# Editing a nanobody against a Cupriavidus BON domain-containing protein

The starting design is a 118-residue nanobody that lies across the helices of a BON domain-containing protein from Cupriavidus, using both its CDR loops and its framework. All structures and outcomes here are computed predictions, with no measured affinities behind them.

Target: MGGYPAGNQSGAAAPVNPRADPAPMGMAAEMSGATSDRAITMNVKSQLLAEKGLTSSGIQVSTQDGVVRLSGTVKNDSERLTALNATRSVAGVKSVEDAMRVGK

Starting nanobody: EVQLQASGGGLVQPGGSLRLSCAASGITFGLGIMSWYRQAPGKQREVVATIVNPTIQLYQDSVEGRFTISRDMAKNTVYLQMNSLKPEDTAVYFCNARRVGEDYKEYWGQGTQVTVSS

Co-folded model of the target and the binder:
């Protein structure tokens, strides 16, 4: 699985194939190395919104060539770390630039 | 063990509708993020819709207003209602689950083909 042939299905003629198993390419870093920056940004945003310990609403996300920049304001250093960790977990992220500031 | 079972793809004419289903086992939906991706021939895989919780859903611009993601917590199933389908929606659609917190594990279902053609 992994990133070798991209398809998660092999060739069936039947349009719906209940036997088309997910490749083990539910891979740890499902890497389309070509994962678009737009997809990375959307996934980072959703990950941040899902973090229960992250109540800050002022974090801004942008991605260029797999480098994610987080900016804006977080409530404290704990939430800053949570945001960084959650962002690093997203597939396709090569690195994270921390431009957030702690504010009230 | 976590398993995602996607279904509901098919052939439909432009303007038509389909509903995709993704049933999950081995994972509690209340703690996971569920997404639908699609990959068209010759294109990169893209995320189409994501549901974070009952009040927060995100959509790619090209499908907003036409597609709706929803989740039935009792059935551990996420749905993608696709209305006003266009030929450019033709793709293999995949469901995905991501855990939140320490392990951040990600899980994929098999693809289901959606073809929009006159």
């Amino acid at each position: 699985m992994g990133g070798y042939p991209a398809g998660n299905q092999s060739g069936a003629a039947a349009p719906v194939n209940p036997r088309a198993d997910p490749a083990p390419m539910g891979m740890a870093a499902e890497m389309s190395g070509a994962t678009s920056d737009r997809a990375i940004t959307m996934n980072v945003k959703s990950q941040l919104l899902a973090e229960k310990g992250l109540t800050s609403s002022g974090i801004q996300v942008s991605t260029q060539d797999g480098v994610v920049r987080l900016s804006g304001t977080v409530k404290n250093d704990s939430e800053r770390l949570t945001a960084l960790n959650a962002t690093r977990s997203v597939a396709g992220v090569k690195s994270v630039e921390d431009a957030m500031r702690v504010g009230k | 063990e976590v398993q995602l079972q996607a279904s509901g793809g098919g052939l439909v004419q432009p303007g038509g509708s389909l509903r995709l289903s993704c049933a999950a086992s081995g994972i509690t939906f209340g703690l996971g993020i569920m997404s639908w991706y699609r990959q068209a021939p010759g294109k990169q895989r893209e995320v189409v819709a994501t549901i974070v919780n009952p009040t927060i859903q995100l959509y790619q611009d090209s499908v907003e207003g036409r597609f709706t993601i929803s989740r039935d917590m009792a059935k551990n199933t996420v749905y993608l209602q696709m209305n006003s389908l266009k030929p450019e929606d033709t793709a293999v659609y995949f469901c995905n689950a991501r855990r939140v917190g320490e392990d951040y594990k990600e899980y994929w279902g098999q693809g289901t083909q959606v073809t929009v053609s006159s």

Numbering is sequential along each chain. The binder's Ile33 (CDR1) and Val52, Ile56 and Leu58 (CDR2) cover target Met42, Ser46, Gln47, Leu49 and Ala50. In CDR3, Arg98 hydrogen-bonds to target Asn43, Ser46 and Gln47, while Val100 and Tyr104 flank target Glu51. Framework Tyr37, Gln44, Arg45 and Val47 extend the footprint toward target Glu30.

Each step edits the reference, meaning the best design so far.

## Step 1: Leu58Phe/Tyr59Asp/Arg99Pro

In CDR2, Leu58 rests on target Met42, Ser46 and Leu49, and Tyr59 grazes Met42. CDR3's Arg99 brushes target Gln47.

The predicted interface is far worse than the reference's, with no reliable binding pose. Phenylalanine may crowd the helix, or proline may distort CDR3, but the edits cannot be separated.

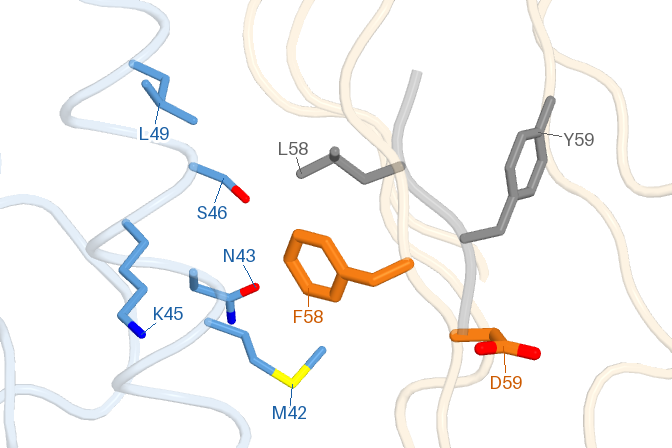
Leu58Phe and Tyr59Asp near target Met42, Ser46 and Leu49, with old side chains gray, new ones orange and target residues blue. Dashes in these pictures mark polar contacts in a single prediction; the text goes by what most predictions agree on, which may be fewer bonds.

## Step 2: Arg98Asn/Tyr104Leu

Arg98 bonds to target Ser46, Gln47 and the Asn43 backbone. Tyr104 lies against target Gln47, Ala86 and Ser89 and hydrogen-bonds to Glu51.

Binding is expected to fall sharply, and again no dependable pose emerges. Asparagine probably lacks arginine's reach, and leucine has neither ring nor hydroxyl.

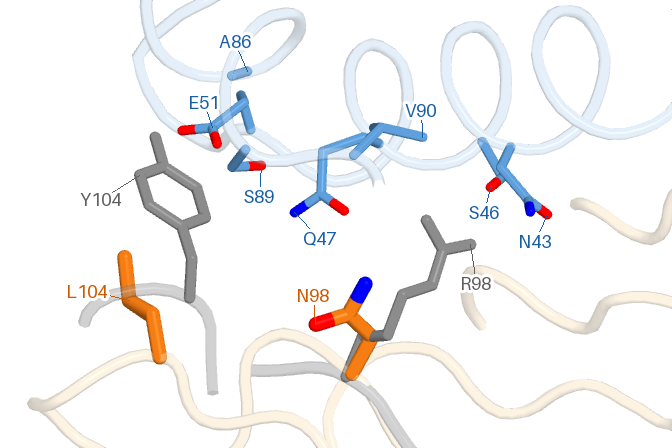
Arg98Asn and Tyr104Leu, laid onto the earlier pose, near target Asn43, Ser46, Gln47 and Glu51.

## Step 3: Arg98Thr

This time only Arg98 changes, with its bonds to target Asn43, Ser46 and Gln47.

The modeled complex is destabilized. Thr98 merely grazes Gln47, and the pose shifts. Binder Arg99 gains a salt bridge to target Glu51, but Val100 leaves target Ala50 and Tyr104 leaves Ala86. A short polar side chain apparently cannot replace arginine's long, multiple hydrogen-bond donor.

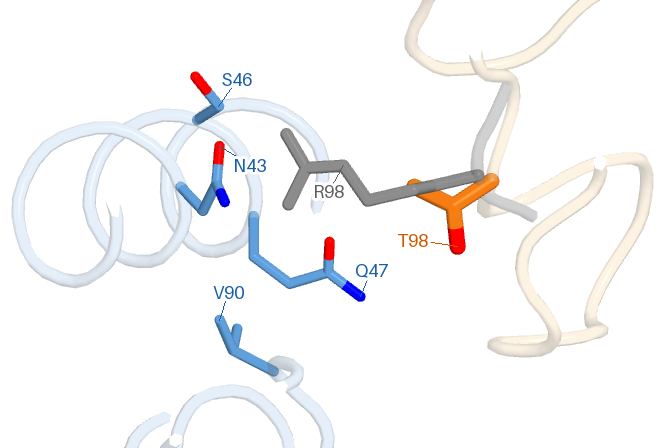
Arg98Thr beside target Asn43, Ser46 and Gln47.

## Step 4: Pro54Gly

Pro54 sits in CDR2 without lasting target contact.

Basically, this edit pushes predicted binding upward, so it becomes the reference. Gly54 makes no steady contact either, but the pose shifts. A more flexible backbone may let the neighboring binder residues settle better.

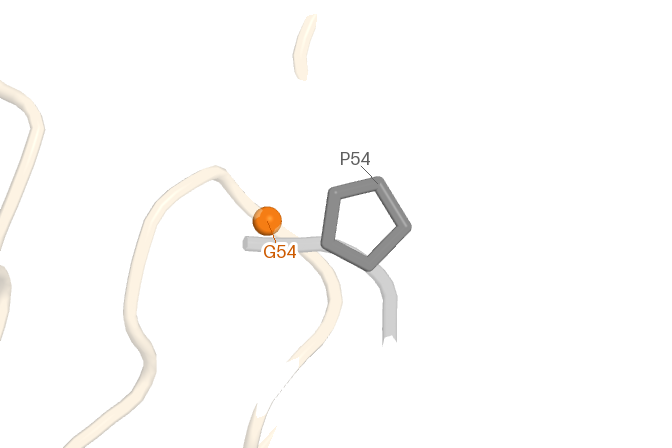
Pro54Gly, with the old binder laid onto the new pose and no target residue close enough to draw.

## Step 5: Val52Phe/Val100Tyr/Tyr104Arg

Val52 touches target Ser46, Leu49 and Ala50, and Val100 touches Ala50 and Glu51. Tyr104 meets target Gln47, Ala86 and Ser89 and bonds to Glu51.

Set against the reference, predicted binding is far inferior. Phe52 loses Ala50, Tyr100 trades Glu51 for target Lys52, and Arg104 forms a salt bridge with Glu51 but gives up Gln47. The shifted binder gains framework hydrogen bonds while its Ile56 leaves target Leu49. Added bulk plausibly pries it off the helix, though no single edit can be blamed.

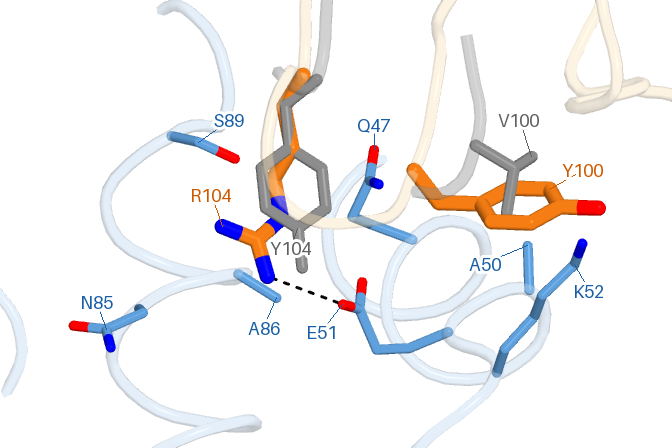
Val100Tyr and Tyr104Arg near target Gln47, Ala50, Glu51 and Lys52, with the old binder laid onto the new pose.

## Step 6: Gly54Pro/Asp103Tyr

Neither Gly54 in CDR2 nor Asp103 in CDR3 holds a target contact.

The predicted interface is worse. Neither replacement engages the target, and as the pose moves, binder Tyr104 loses target Glu51 and binder Arg45 loses target Met31. Restoring proline undoes step 4, which may account for some of the drop.

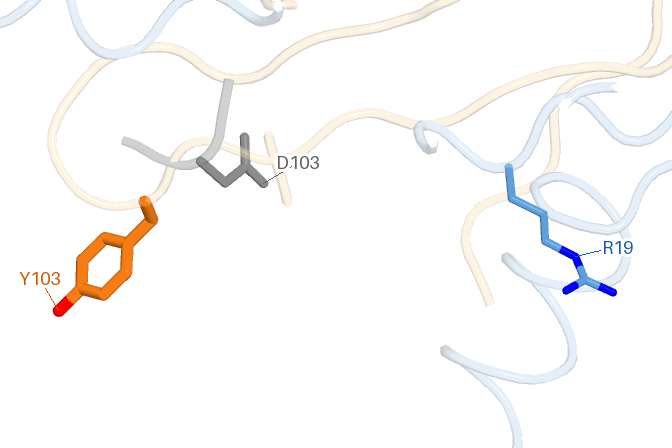
Asp103Tyr near target Arg19.

## Step 7: Ile33Trp/Leu58Ile/Tyr59Arg

Ile33 sits against target Ser46, Gln47 and Ala50. Leu58 covers target Met42, Ser46 and Leu49, with Tyr59 at the edge of Met42.

Binding is expected to drop steeply, and no trustworthy pose is found. Tryptophan may be too large here, although either CDR2 edit could contribute.

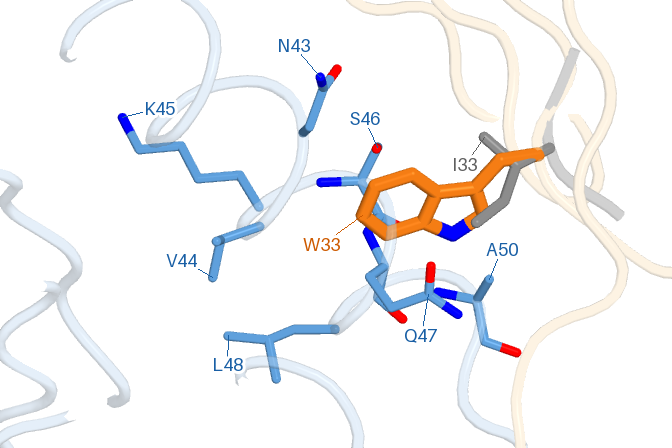
Ile33Trp, laid onto the earlier pose, against target Ser46, Gln47 and Ala50.

## Step 8: Asp103Ser

Asp103, next to Tyr104 in CDR3, has no stable target contact.

The modeled complex is less stable. Ser103 makes no steady contact either. The pose shifts, and binder Gln44 gains a bond to the target Ala34 backbone, but Tyr104 loses target Glu51 and Ala86. Aspartate may help position the tyrosine in this version of the loop.

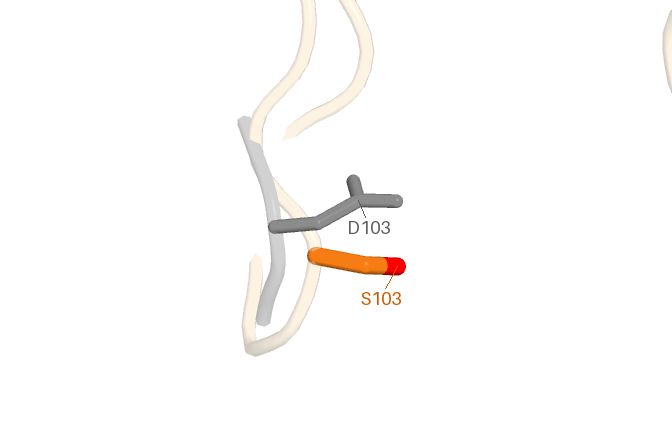
Asp103Ser, with the old binder laid onto the new pose and no target residue in range.

## Step 9: Arg99Thr/Glu102Trp

In CDR3, Arg99 only skims target Gln47, and Glu102 has no steady partner.

Predicted binding goes essentially nowhere, so the reference stays. In a shifted pose, the backbones of binder Thr99 and Gly101 bond to target Gln47 and Glu51 respectively, while Trp102 finds no lasting contact. Extra hydrogen bonds evidently do not guarantee a gain.

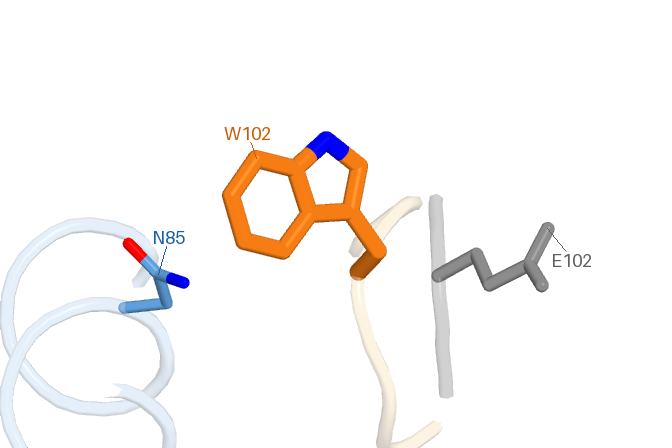
Glu102Trp near target Asn85.

## Step 10: Val100Ala/Lys105Ala

Both are in CDR3, where Val100 touches target Ala50 and Glu51 and Lys105 has no steady contact.

Predicted binding is superior, and both edits are kept. Ala100 retains both contacts, Ala105 makes none, and the pose adjusts with binder Gly101 bonding through its backbone to target Glu51. Smaller side chains may let the loop approach more closely, though neither edit is tested alone.

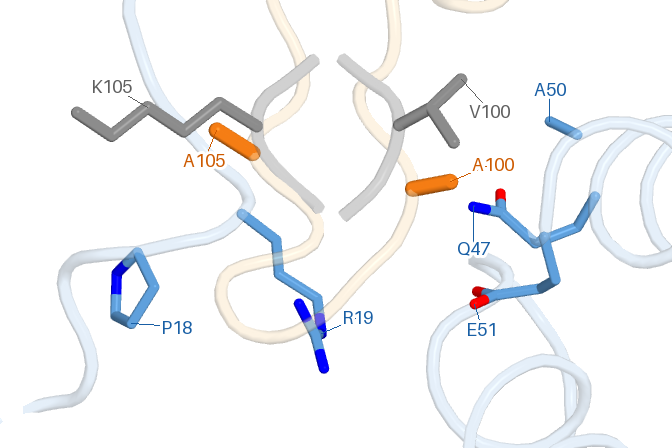
Val100Ala and Lys105Ala with target Arg19, Gln47, Ala50 and Glu51.

## Step 11: Tyr104Gln

Tyr104 lies against target Gln47, Glu51, Ala86 and Ser89, and hydrogen-bonds to Glu51.

The predicted interface is much worse. Gln104 holds no contact, and the binder moves, its Leu58 reaching target Lys45 while Arg98 loses target Asn43. Polarity alone seems insufficient: the ring probably braces CDR3 between the target helices, which also fits the leucine and arginine variants.

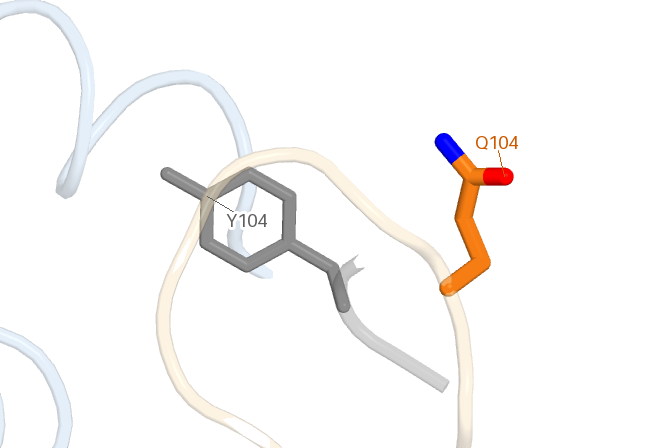
Tyr104Gln, with the old binder laid onto the new pose and no target residue near enough to show.

## Step 12: Leu31Phe

Leu31 lies in CDR1 and makes no sustained target contact.

Binding is expected to decrease greatly. Phe31 does not engage the target either, yet the pose shifts and binder Tyr104 loses target Glu51 and Ala86. The larger ring may disturb packing among the binder's own loops.

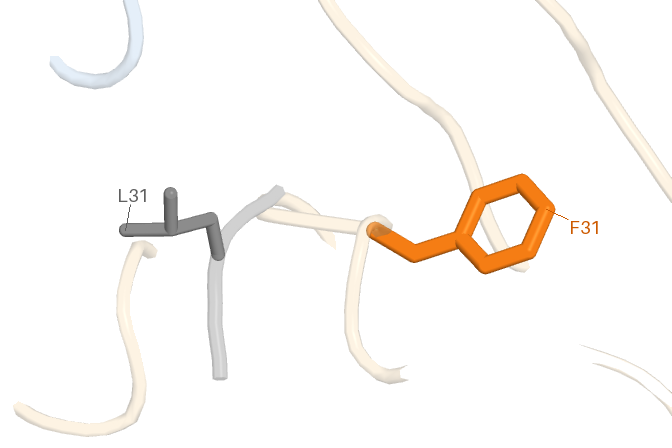
Leu31Phe, with the old binder laid onto the new pose and no target residue within range.

## Step 13: Glu106Tyr

Glu106, late in CDR3, lightly touches target Ala91.

The modeled complex is destabilized. Tyr106 gains a hydrogen bond to the Ala91 backbone, but binder Arg98 loses its bonds to target Ser46 and the Asn43 backbone. One peripheral bond seems a poor trade for two central ones.

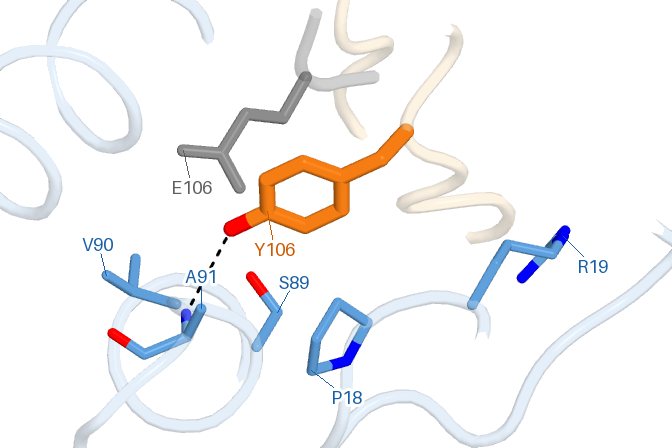
Glu106Tyr beside target Ser89, Val90 and Ala91.

## Step 14: Leu31Ile/Glu102Gly/Asp103Ser

Leu31 in CDR1 and Glu102 and Asp103 in CDR3 all lack steady target contacts.

Together these edits push predicted binding up, and all three enter the reference. None makes a steady contact itself, but the pose shifts and framework Trp108 meets target Met27. Asp103Ser alone was unfavorable in step 8, so either its effect depends on context or the other edits outweigh it.

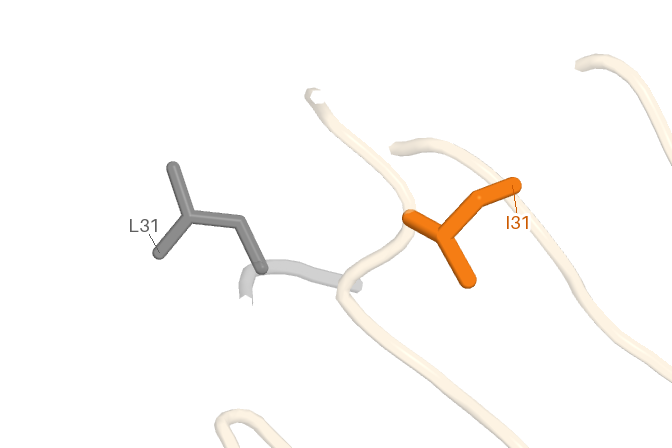
Leu31Ile, with the old binder laid onto the new pose and no target residue close by.

## Step 15: Gly32Ala/Asn53Gly

Gly32 in CDR1 has no regular contact, while Asn53 in CDR2 grazes target Leu49 and Ala50.

Predicted binding is about indistinguishable from the reference, which stays. Ala32 now brushes Ala50, Gly53 loses its contacts, and binder Trp108 slips off target Met27. These small changes may cancel out.

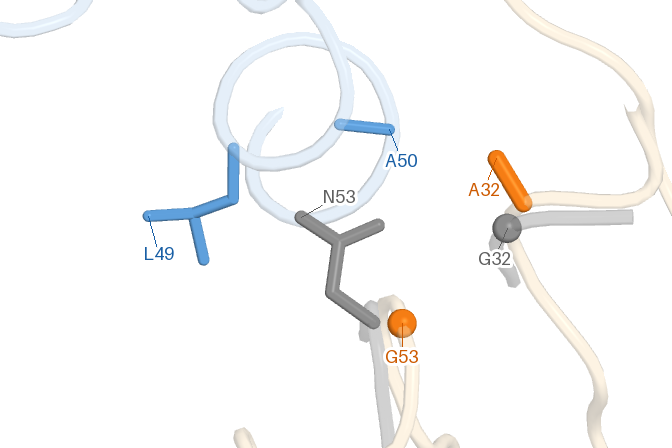
Gly32Ala and Asn53Gly near target Leu49 and Ala50.

## Step 16: Thr28Val/Thr55Asp

Neither Thr28 in CDR1 nor Thr55 in CDR2 holds on to the target.

The predicted interface is roughly equal to the reference's, so the edits are dropped. Neither new residue makes a steady contact. The pose shifts and binder Trp108 again leaves target Met27, suggesting that this contact is not decisive.

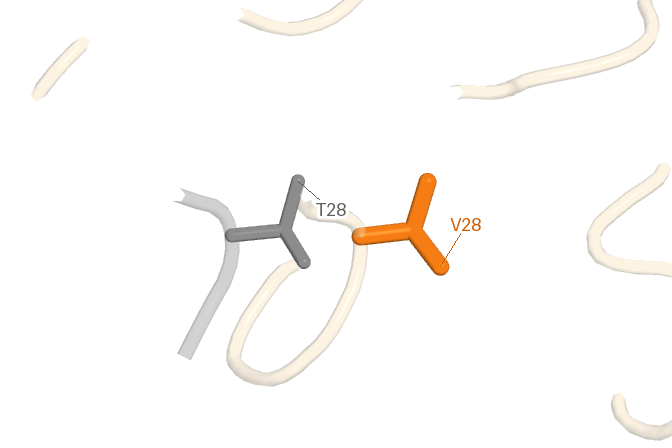
Thr28Val, with no target residue close enough to draw.

## The resulting design

The best design comes from step 14 and carries Leu31Ile/Pro54Gly/Val100Ala/Glu102Gly/Asp103Ser/Lys105Ala. Its predicted binding is far better than the start's, with a confidently modeled interface.

Final nanobody: EVQLQASGGGLVQPGGSLRLSCAASGITFGIGIMSWYRQAPGKQREVVATIVNGTIQLYQDSVEGRFTISRDMAKNTVYLQMNSLKPEDTAVYFCNARRAGGSYAEYWGQGTQVTVSS

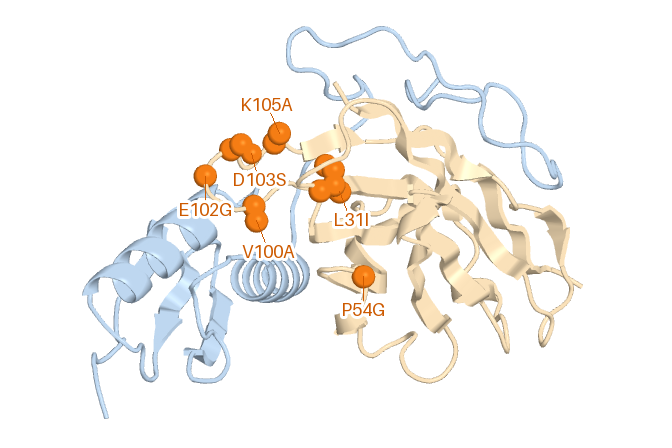
The whole final complex, target pale blue and binder pale orange, with side chains that differ from the start as orange spheres.

## What this target wants

The predictions favor two CDR3 anchors. Position 98 suits arginine, long enough to bond with target Asn43, Ser46 and Gln47. Position 104 suits tyrosine, with its ring against target Gln47, Asn85, Ala86 and Ser89 and a hydrogen bond to Glu51. Between them, alanine at 100 sits on target Ala50, while the backbone at 99 and 101 bonds to Gln47 and Glu51.

Aliphatic side chains at binder positions 33, 52, 56 and 58 cover the target helix from Met42 to Ala50. Every variant with an aromatic at 33, 52 or 58 fares far worse, although each carries other edits too. In the framework, Tyr37 bonds to target Asn43, and Arg45, Val47 and Trp108 rest on target methionines.

Away from direct contact, the predictions favor glycine at 54 and, in combination, small residues at 102, 103 and 105. They argue against phenylalanine at 31, and against buying a new salt bridge or hydrogen bond at the expense of either anchor.